The target was a cupin from Chloroflexota, possibly a single domain of the protein.

Target sequence: MKPDQQYGPVGSRILFENDLVRVWEISLEPGDHLPLHSHALPYLVVTIEATHVRVVEHDGQTYDPTDAPGDVTFREAGQIHELQNISPSRYVNRLIEIKQPHKREE

Starting nanobody (VHH), numbered sequentially like the target: QVQLVESGGGLVQAGGSLRLSCAASGRSISDYNIGWFRQAPGKEREFVAAIFWIVDYTYYADSVKGRFTISRDNAKNTVYLQMNSLKPEDTAVYYCAAMSPYDFYTRPKEFAYWGQGTQVTVSS

Predicted structure:
């Protein structure tokens, strides 16, 4: 069986990018979702505006993060999930992907 | 600034197919993310599909998934919407629109440039 699964962007907007990092804004109005996406890089999440959001893992399991504004969390690569805003308030974060820089061996 | 012109609309029987084209001029389509929207009489303009070029991703409204395919041809500076298995509910004016290549929104207000639209009518 050939995979036909496509993964969307890990955020709503790219704010900054260089060889070391890519910084996203995730901005979800009430009822919006960030479609199924795959985190190929480890990343930090900095919560800016917190609300009731739901992570829906690819296997169908769900959890509701409890991050507060100003919280910083680190995540390993490998998650495949969707993010849903299930509240009447906007959700905003900064998601900072950490690239594996091309190191010269010295 | 980019100018967008849609073509390929028309009358088609239910179950039929059409391919819409969105030809760009003034700027390259590689400078933008491109979406297709539609508006039926008395309804708000609704999202149909988008191609997010930097992240190599295509995104579809639930109502068209599996039936519509968005694609682009950079050499012709054109984005296409292949519409298969058309239903009367697909009847609308179809618009293509462009936004920043760094934005991945599906709301009409986020798209800065719009075509003038092409009518698609699906008869039963």
């Amino acid at each position: 069986m050939k995979p036909d699964q496509q993964y969307g962007p890990v955020g709503s907007r790219i704010l900054f990018e260089n060889d070391l990092v890519r910084v996203w804004e995730i901005s979800l109005e009430p009822g919006d979702h960030l479609p199924l996406h795959s985190h190929a890089l480890p990343y930090l999440v900095v919560t800016i505006e917190a609300t009731h959001v739901r992570v829906v893992e690819h296997d169908g399991q769900t959890y509701d993060p409890t991050d507060a504004p100003g919280d910083v969390t680190f995540r390993e690569a490998g998650q495949i999930h969707e993010l849903q805003n299930i509240s009447p308030s906007r959700y905003v974060n900064r998601l900072i992907e950490i690239k594996q820089p091309h190191k010269r061996e010295e | 600034q980019v100018q967008l012109v849609e073509s390929g609309g028309g009358l088609v029987q239910a179950g039929g197919s059409l391919r819409l084209s969105c030809a760009a001029s003034g700027r390259s389509i590689s400078d933008y993310n491109i979406g297709w929207f539609r508006q039926a009489p008395g309804k708000e303009r609704e999202f149909v599909a988008a191609i997010f070029w930097i992240v190599d991703y295509t995104y579809y409204a639930d109502s068209v998934k599996g039936r519509f395919t968005i694609s682009r041809d950079n050499a012709k500076n054109t984005v296409y919407l292949q519409m298969n298995s058309l239903k009367p509910e697909d009847t609308a004016v179809y618009y293509c629109a462009a936004m920043s290549p760094y934005d991945f929104y599906t709301r009409p207000k986020e798209f800065a440039y719009w075509g003038q639209g092409t009518q698609v009518t699906v008869s039963s």

All structures and binding effects here are model predictions, and experiments might show something different.

The nanobody variant Val55→Tyr + Thr58→Ile + Arg107→Leu was predicted to bind far worse than the start. In CDR2, Val55 had rested on target Pro9 and Thr58 had hydrogen-bonded to target Gln6, while Arg107 in CDR3 had formed a salt bridge with target Asp32. The variant could not be placed reliably, and added bulk or lost polar groups could each have been responsible.

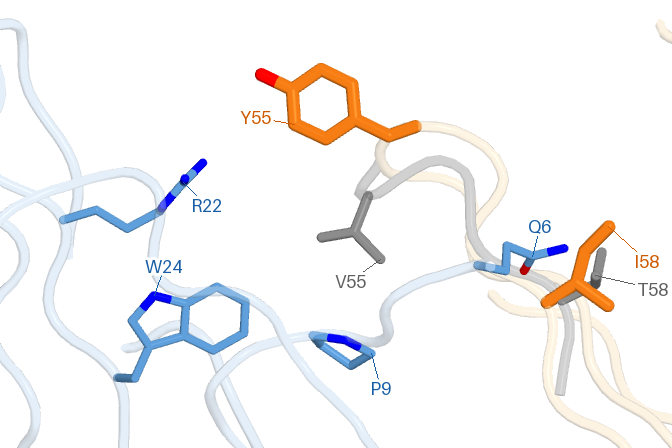
Val55→Tyr and Thr58→Ile laid onto the earlier pose near target Gln6 and Pro9, with old side chains gray, new ones orange and target residues blue. Dashes in these pictures mark polar contacts in a single prediction; some don't hold up in repeat predictions, and the text doesn't count them.

With Val55→Phe alone, computed binding went down sharply, and no dependable pose emerged. The space beside target Pro9 probably suited a compact side chain better than an aromatic ring.

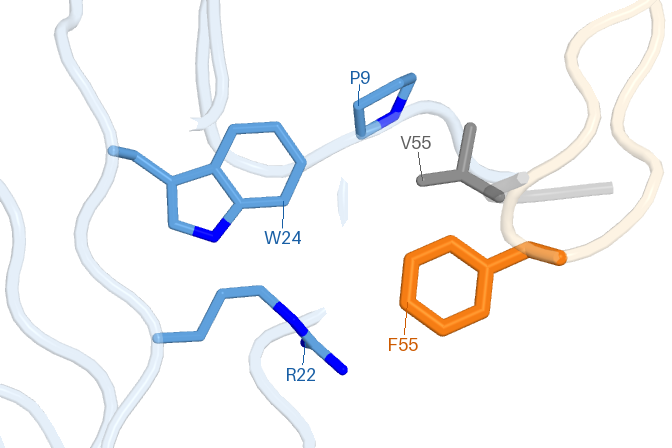
Val55→Phe with target Pro9, Arg22 and Trp24.

Tyr57→Trp + Phe104→Glu + Tyr105→Ser was predicted to bind much worse, with an uncertain pose. Tyr57 had lain along target Gln6 through Pro9, and Tyr105 against target Ser12. Phe104 had contacted target Pro9, Ser12, Arg13, Ile14 and Trp24, a largely nonpolar site where a charged glutamate would plausibly be costly.

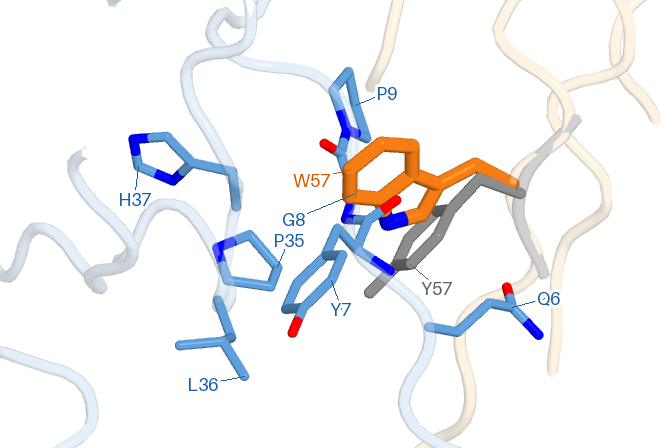
Tyr57→Trp laid onto the earlier pose, with target Gln6 through Pro9 and Pro35.

Computed binding also fell steeply for Tyr102→Asn + Tyr105→Asp + Arg107→Gln. These substitutions removed the CDR3 tyrosines that had met target Ile14 and Ser12, along with the charge paired with target Asp32. No trustworthy pose remained, and their effects could not be separated.

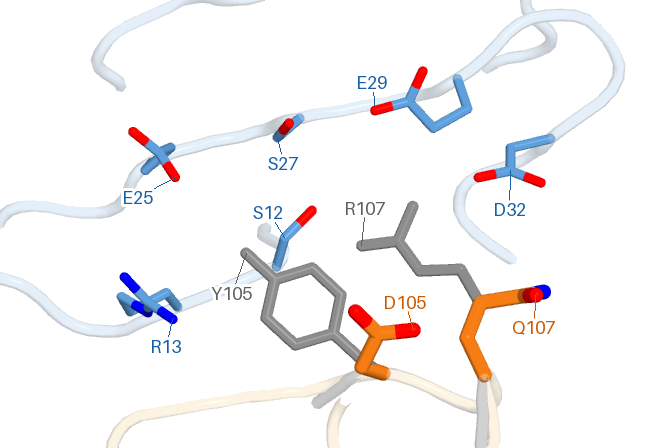
Tyr105→Asp and Arg107→Gln laid onto the earlier pose near target Ser12, Arg13 and Asp32.

Asp56→Asn + Tyr105→Gln left computed binding about the same, so the start remained the running best. Residue 56 still only grazed target Gln6, and Gln105 kept the contact with target Ser12, although the salt bridge from binder Asp103 to target Arg13 disappeared. A ring at 105 did not appear essential.

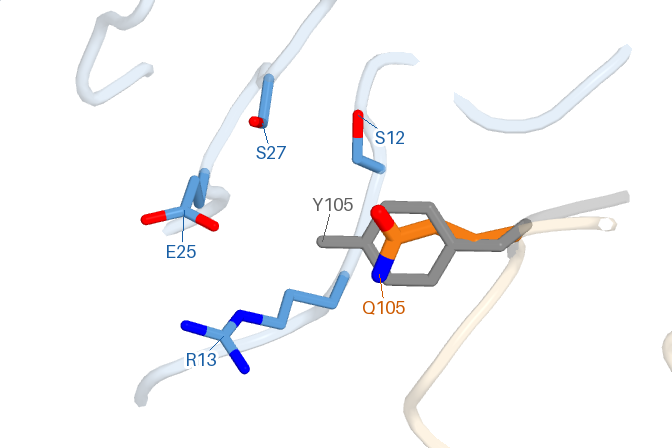
Tyr105→Gln with target Ser12, Arg13, Glu25 and Ser27.

Tyr102→Gly + Asp103→Asn was predicted to bind worse and had no reliable pose. Tyr102 had met target Ile14 through both packing and a backbone-to-backbone hydrogen bond, and Asp103 had paired with target Arg13. Glycine may have loosened the loop, while asparagine could not supply the negative charge.

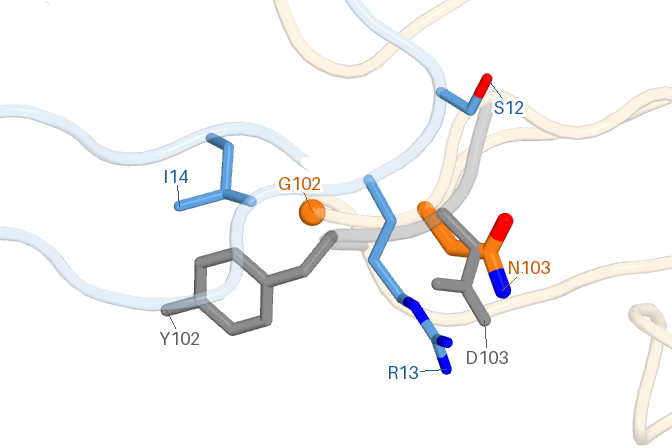
Tyr102→Gly and Asp103→Asn with target Ser12, Arg13 and Ile14.

Phe104→His sent computed binding far down and left the pose unresolved. Phenylalanine had nestled among target Pro9, Ile14 and Trp24 while its backbone hydrogen-bonded to that of target Ser12. Histidine's smaller, more polar ring was probably a poor match for these hydrophobic neighbors.

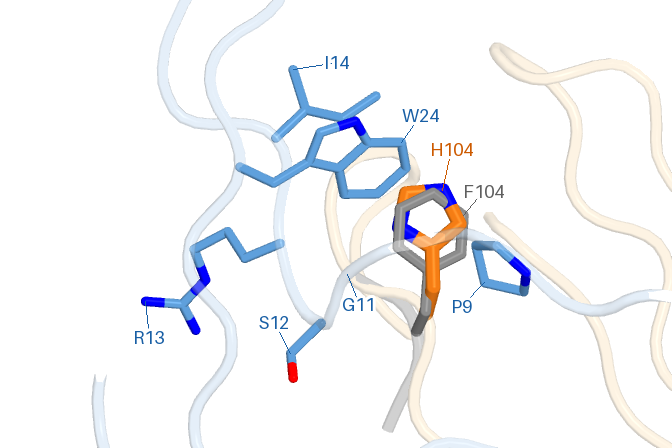
Phe104→His with target Pro9, Ser12, Ile14 and Trp24.

For Val55→Trp + Tyr102→His + Phe104→Tyr, predicted binding was far worse, with no settled placement. The variant put another large ring where valine had met target Pro9, changed the ring against target Ile14, and added a hydroxyl at 104. Crowding at 55 might have been enough, so tyrosine at 104 could not be judged separately.

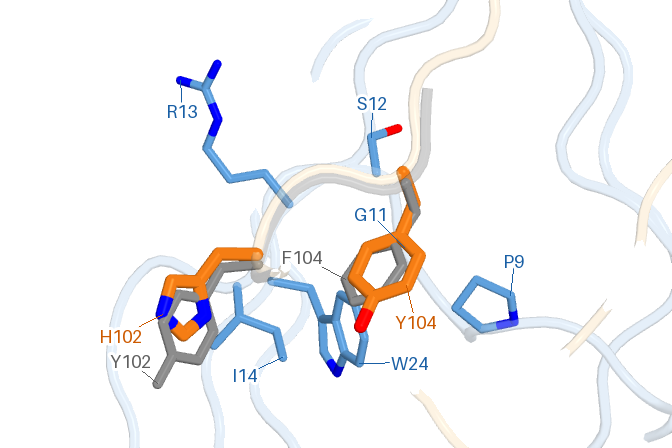
Phe104→Tyr and Tyr102→His with target Pro9, Ile14 and Trp24.

Tyr57→Arg + Tyr59→Asp + Phe104→Leu was predicted to bind much worse and could not be positioned with confidence. Charged residues replaced the CDR2 rings that had covered target Gln6 through Pro9 and Pro35, and leucine lacked the flat face of Phe104. Packing may have suffered at any of these sites.

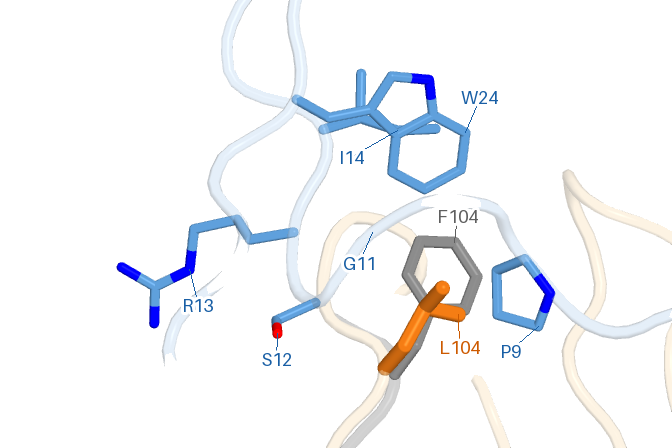
Phe104→Leu laid onto the earlier pose near target Pro9, Ile14 and Trp24.

With Tyr102→Ala + Phe104→Leu, computed binding again dropped a long way and the pose was uncertain. Both original rings had touched target Ile14. Their replacements were nonpolar but smaller, suggesting that hydrophobicity without the matching size and shape was insufficient.

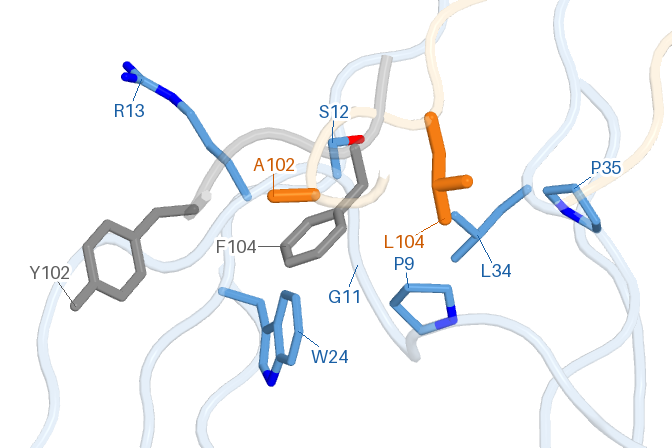
Phe104→Leu and Tyr102→Ala with target Pro9, Ser12 and Trp24.

Tyr57→Arg by itself was predicted to bind far worse, without a dependable pose. The target loop from Gln6 to Pro9 offered no acidic side chain to pair with arginine and probably favored a flat ring lying along it.

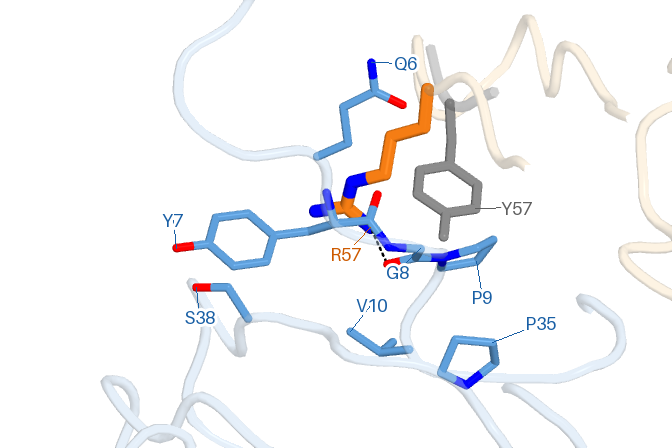
Tyr57→Arg with target Gln6, Tyr7, Gly8 and Pro9.

With Tyr105→Phe, computed binding went up, and this variant became the running best. The ring kept its contact with target Ser12 and now also lay against target Arg13. Dropping the hydroxyl may have let it settle closer to that strand.

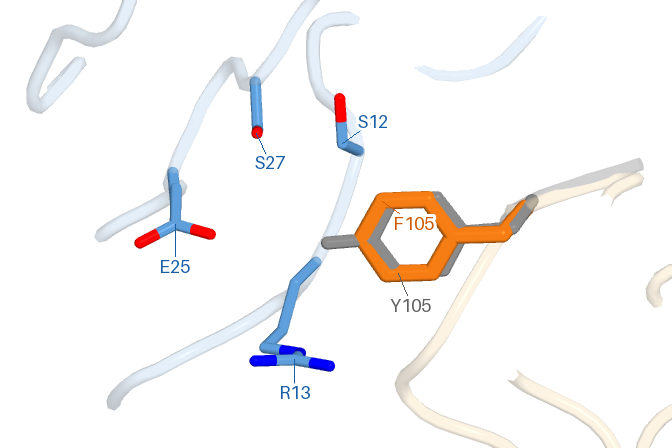
Tyr105→Phe with target Ser12, Arg13, Glu25 and Ser27.

Tyr57→Phe + Tyr59→Trp + Phe111→Tyr was predicted to bind better than that running best, and all three substitutions were carried forward. Phe57 still covered target Gln6 through Pro9 and also reached target Pro35. Trp59 stayed on Pro35 and packed against target His33, to which Tyr59 had hydrogen-bonded. Residue 111 had no persistent target contact in either form. Broader CDR2 packing was a plausible explanation, though no substitution was isolated.

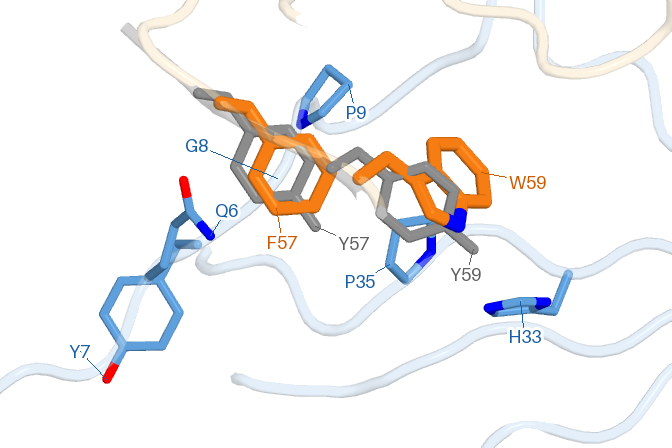
Tyr57→Phe and Tyr59→Trp with target Gln6 through Pro9, His33 and Pro35.

Asp56→Asn + Thr106→Ile raised computed binding, and both were kept in the new running best. Residue 56 only brushed target Gln6 before and after, and residue 106 made no lasting target contact, so the contacts did not explain the gain.

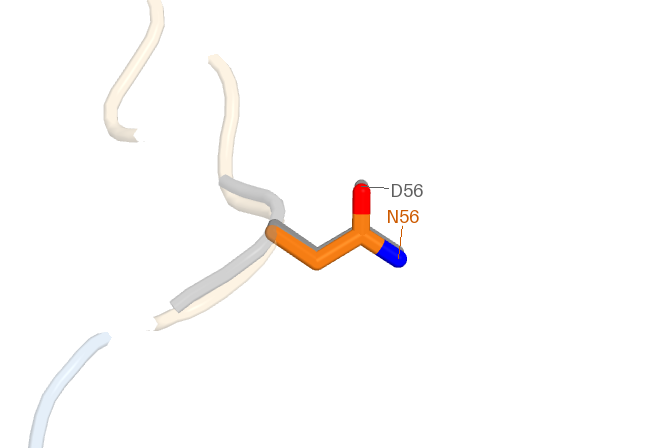
Asp56→Asn, with no target residue close enough to be drawn.

Arg107→Phe was predicted to bind worse than the running best. Arginine had lain against target Glu29, hydrogen-bonded to the backbone of target Pro30 and formed a salt bridge with target Asp32. Phenylalanine merely touched Asp32. Binder Lys109 also lost its salt bridge to Glu29, and binder Trp59 its contact with target His33. This acidic patch appeared to favor a positive hydrogen-bond donor.

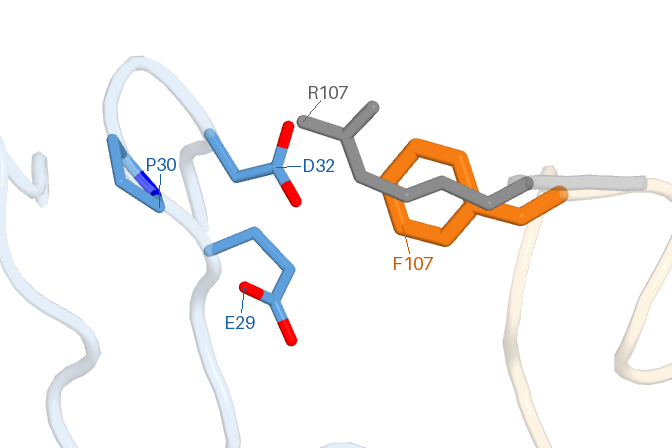
Arg107→Phe with target Glu29, Pro30 and Asp32.

Computed binding went down greatly with Val55→Tyr + Phe57→Ile + Tyr102→Met, and the pose shifted. Tyr55 left target Pro9 and hydrogen-bonded to target Arg22, Ile57 retained only target Gly8 and Pro9, and Met102 preserved the interactions with target Ile14. Binder Phe52 gained contact with Pro9, but binder Thr58 lost its backbone hydrogen bond to target Gln6, and binder Trp59 and Asp103 lost packing on target His33 and Arg13, respectively. Bulk at 55 and reduced coverage at 57 were the likelier causes.

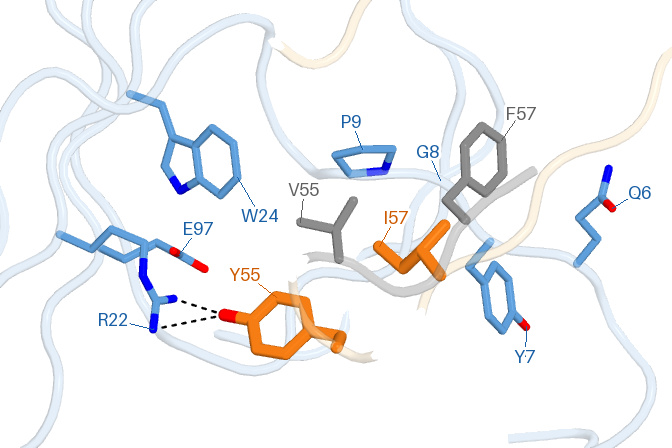
Phe57→Ile and Val55→Tyr with target Gln6 through Pro9 and Arg22.

Ile54→Leu + Trp59→Tyr + Phe105→Tyr was predicted to bind far worse than the running best. Residue 54 lost its faint contact with target Ile14, Tyr59 met target Gln6 and Pro35 but not His33, and Tyr105 no longer reached target Arg13. Binder Val55 also lost target Pro9, binder Phe57 lost Pro35, and binder Thr58 lost its backbone hydrogen bond to Gln6. Reversing two retained substitutions probably contributed, though Leu54 may also have disturbed CDR2.

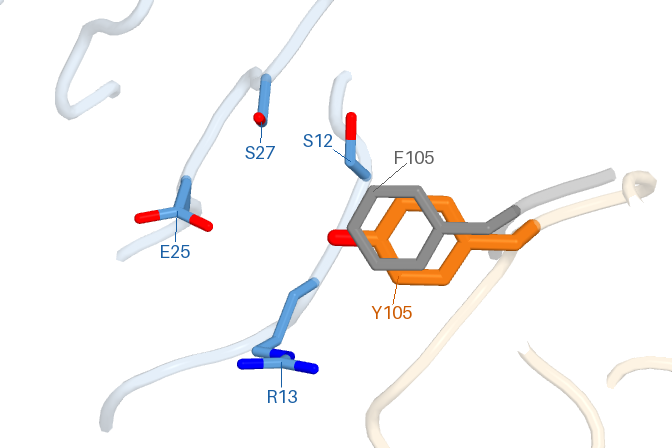
Phe105→Tyr with target Ser12, Arg13, Glu25 and Ser27.

The best design overall combined Asp56→Asn + Tyr57→Phe + Tyr59→Trp + Tyr105→Phe + Thr106→Ile + Phe111→Tyr. It was predicted to bind far better than the start, with a confidently modelled interface.

Its sequence was: QVQLVESGGGLVQAGGSLRLSCAASGRSISDYNIGWFRQAPGKEREFVAAIFWIVNFTWYADSVKGRFTISRDNAKNTVYLQMNSLKPEDTAVYYCAAMSPYDFFIRPKEYAYWGQGTQVTVSS

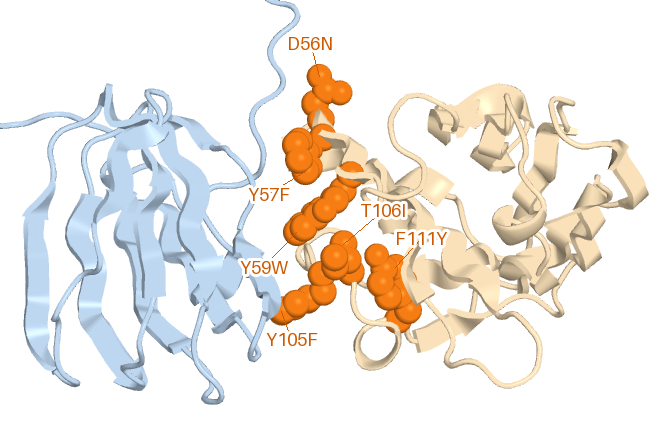
The whole final complex, with the target pale blue, the binder pale orange and side chains that differ from the start as orange spheres.

In CDR3, the predictions favored Phe104 against target Pro9, Ile14 and Trp24, flanked by Tyr102 on target Ile14 and Phe105 on target Ser12 and Arg13. Backbone hydrogen bonds from 102 and 104 held this loop to the target strand. Complementary charges surrounded that core, with binder Asp103 and Glu110 paired to target Arg13, binder Arg107 to target Asp32, and binder Lys109 to target Glu29.

In CDR2, they favored compact Val55 on target Pro9, Thr58 hydrogen-bonded to target Gln6, and aromatic rings at 57 and 59 covering the target's Gln6 to Pro9 loop, His33 and Pro35. Single substitutions argued against a large ring at 55, arginine at 57, histidine at 104 and phenylalanine in place of the charge at 107. Combined substitutions suggested, less firmly, avoiding small side chains at 102 and any departure from phenylalanine at 104.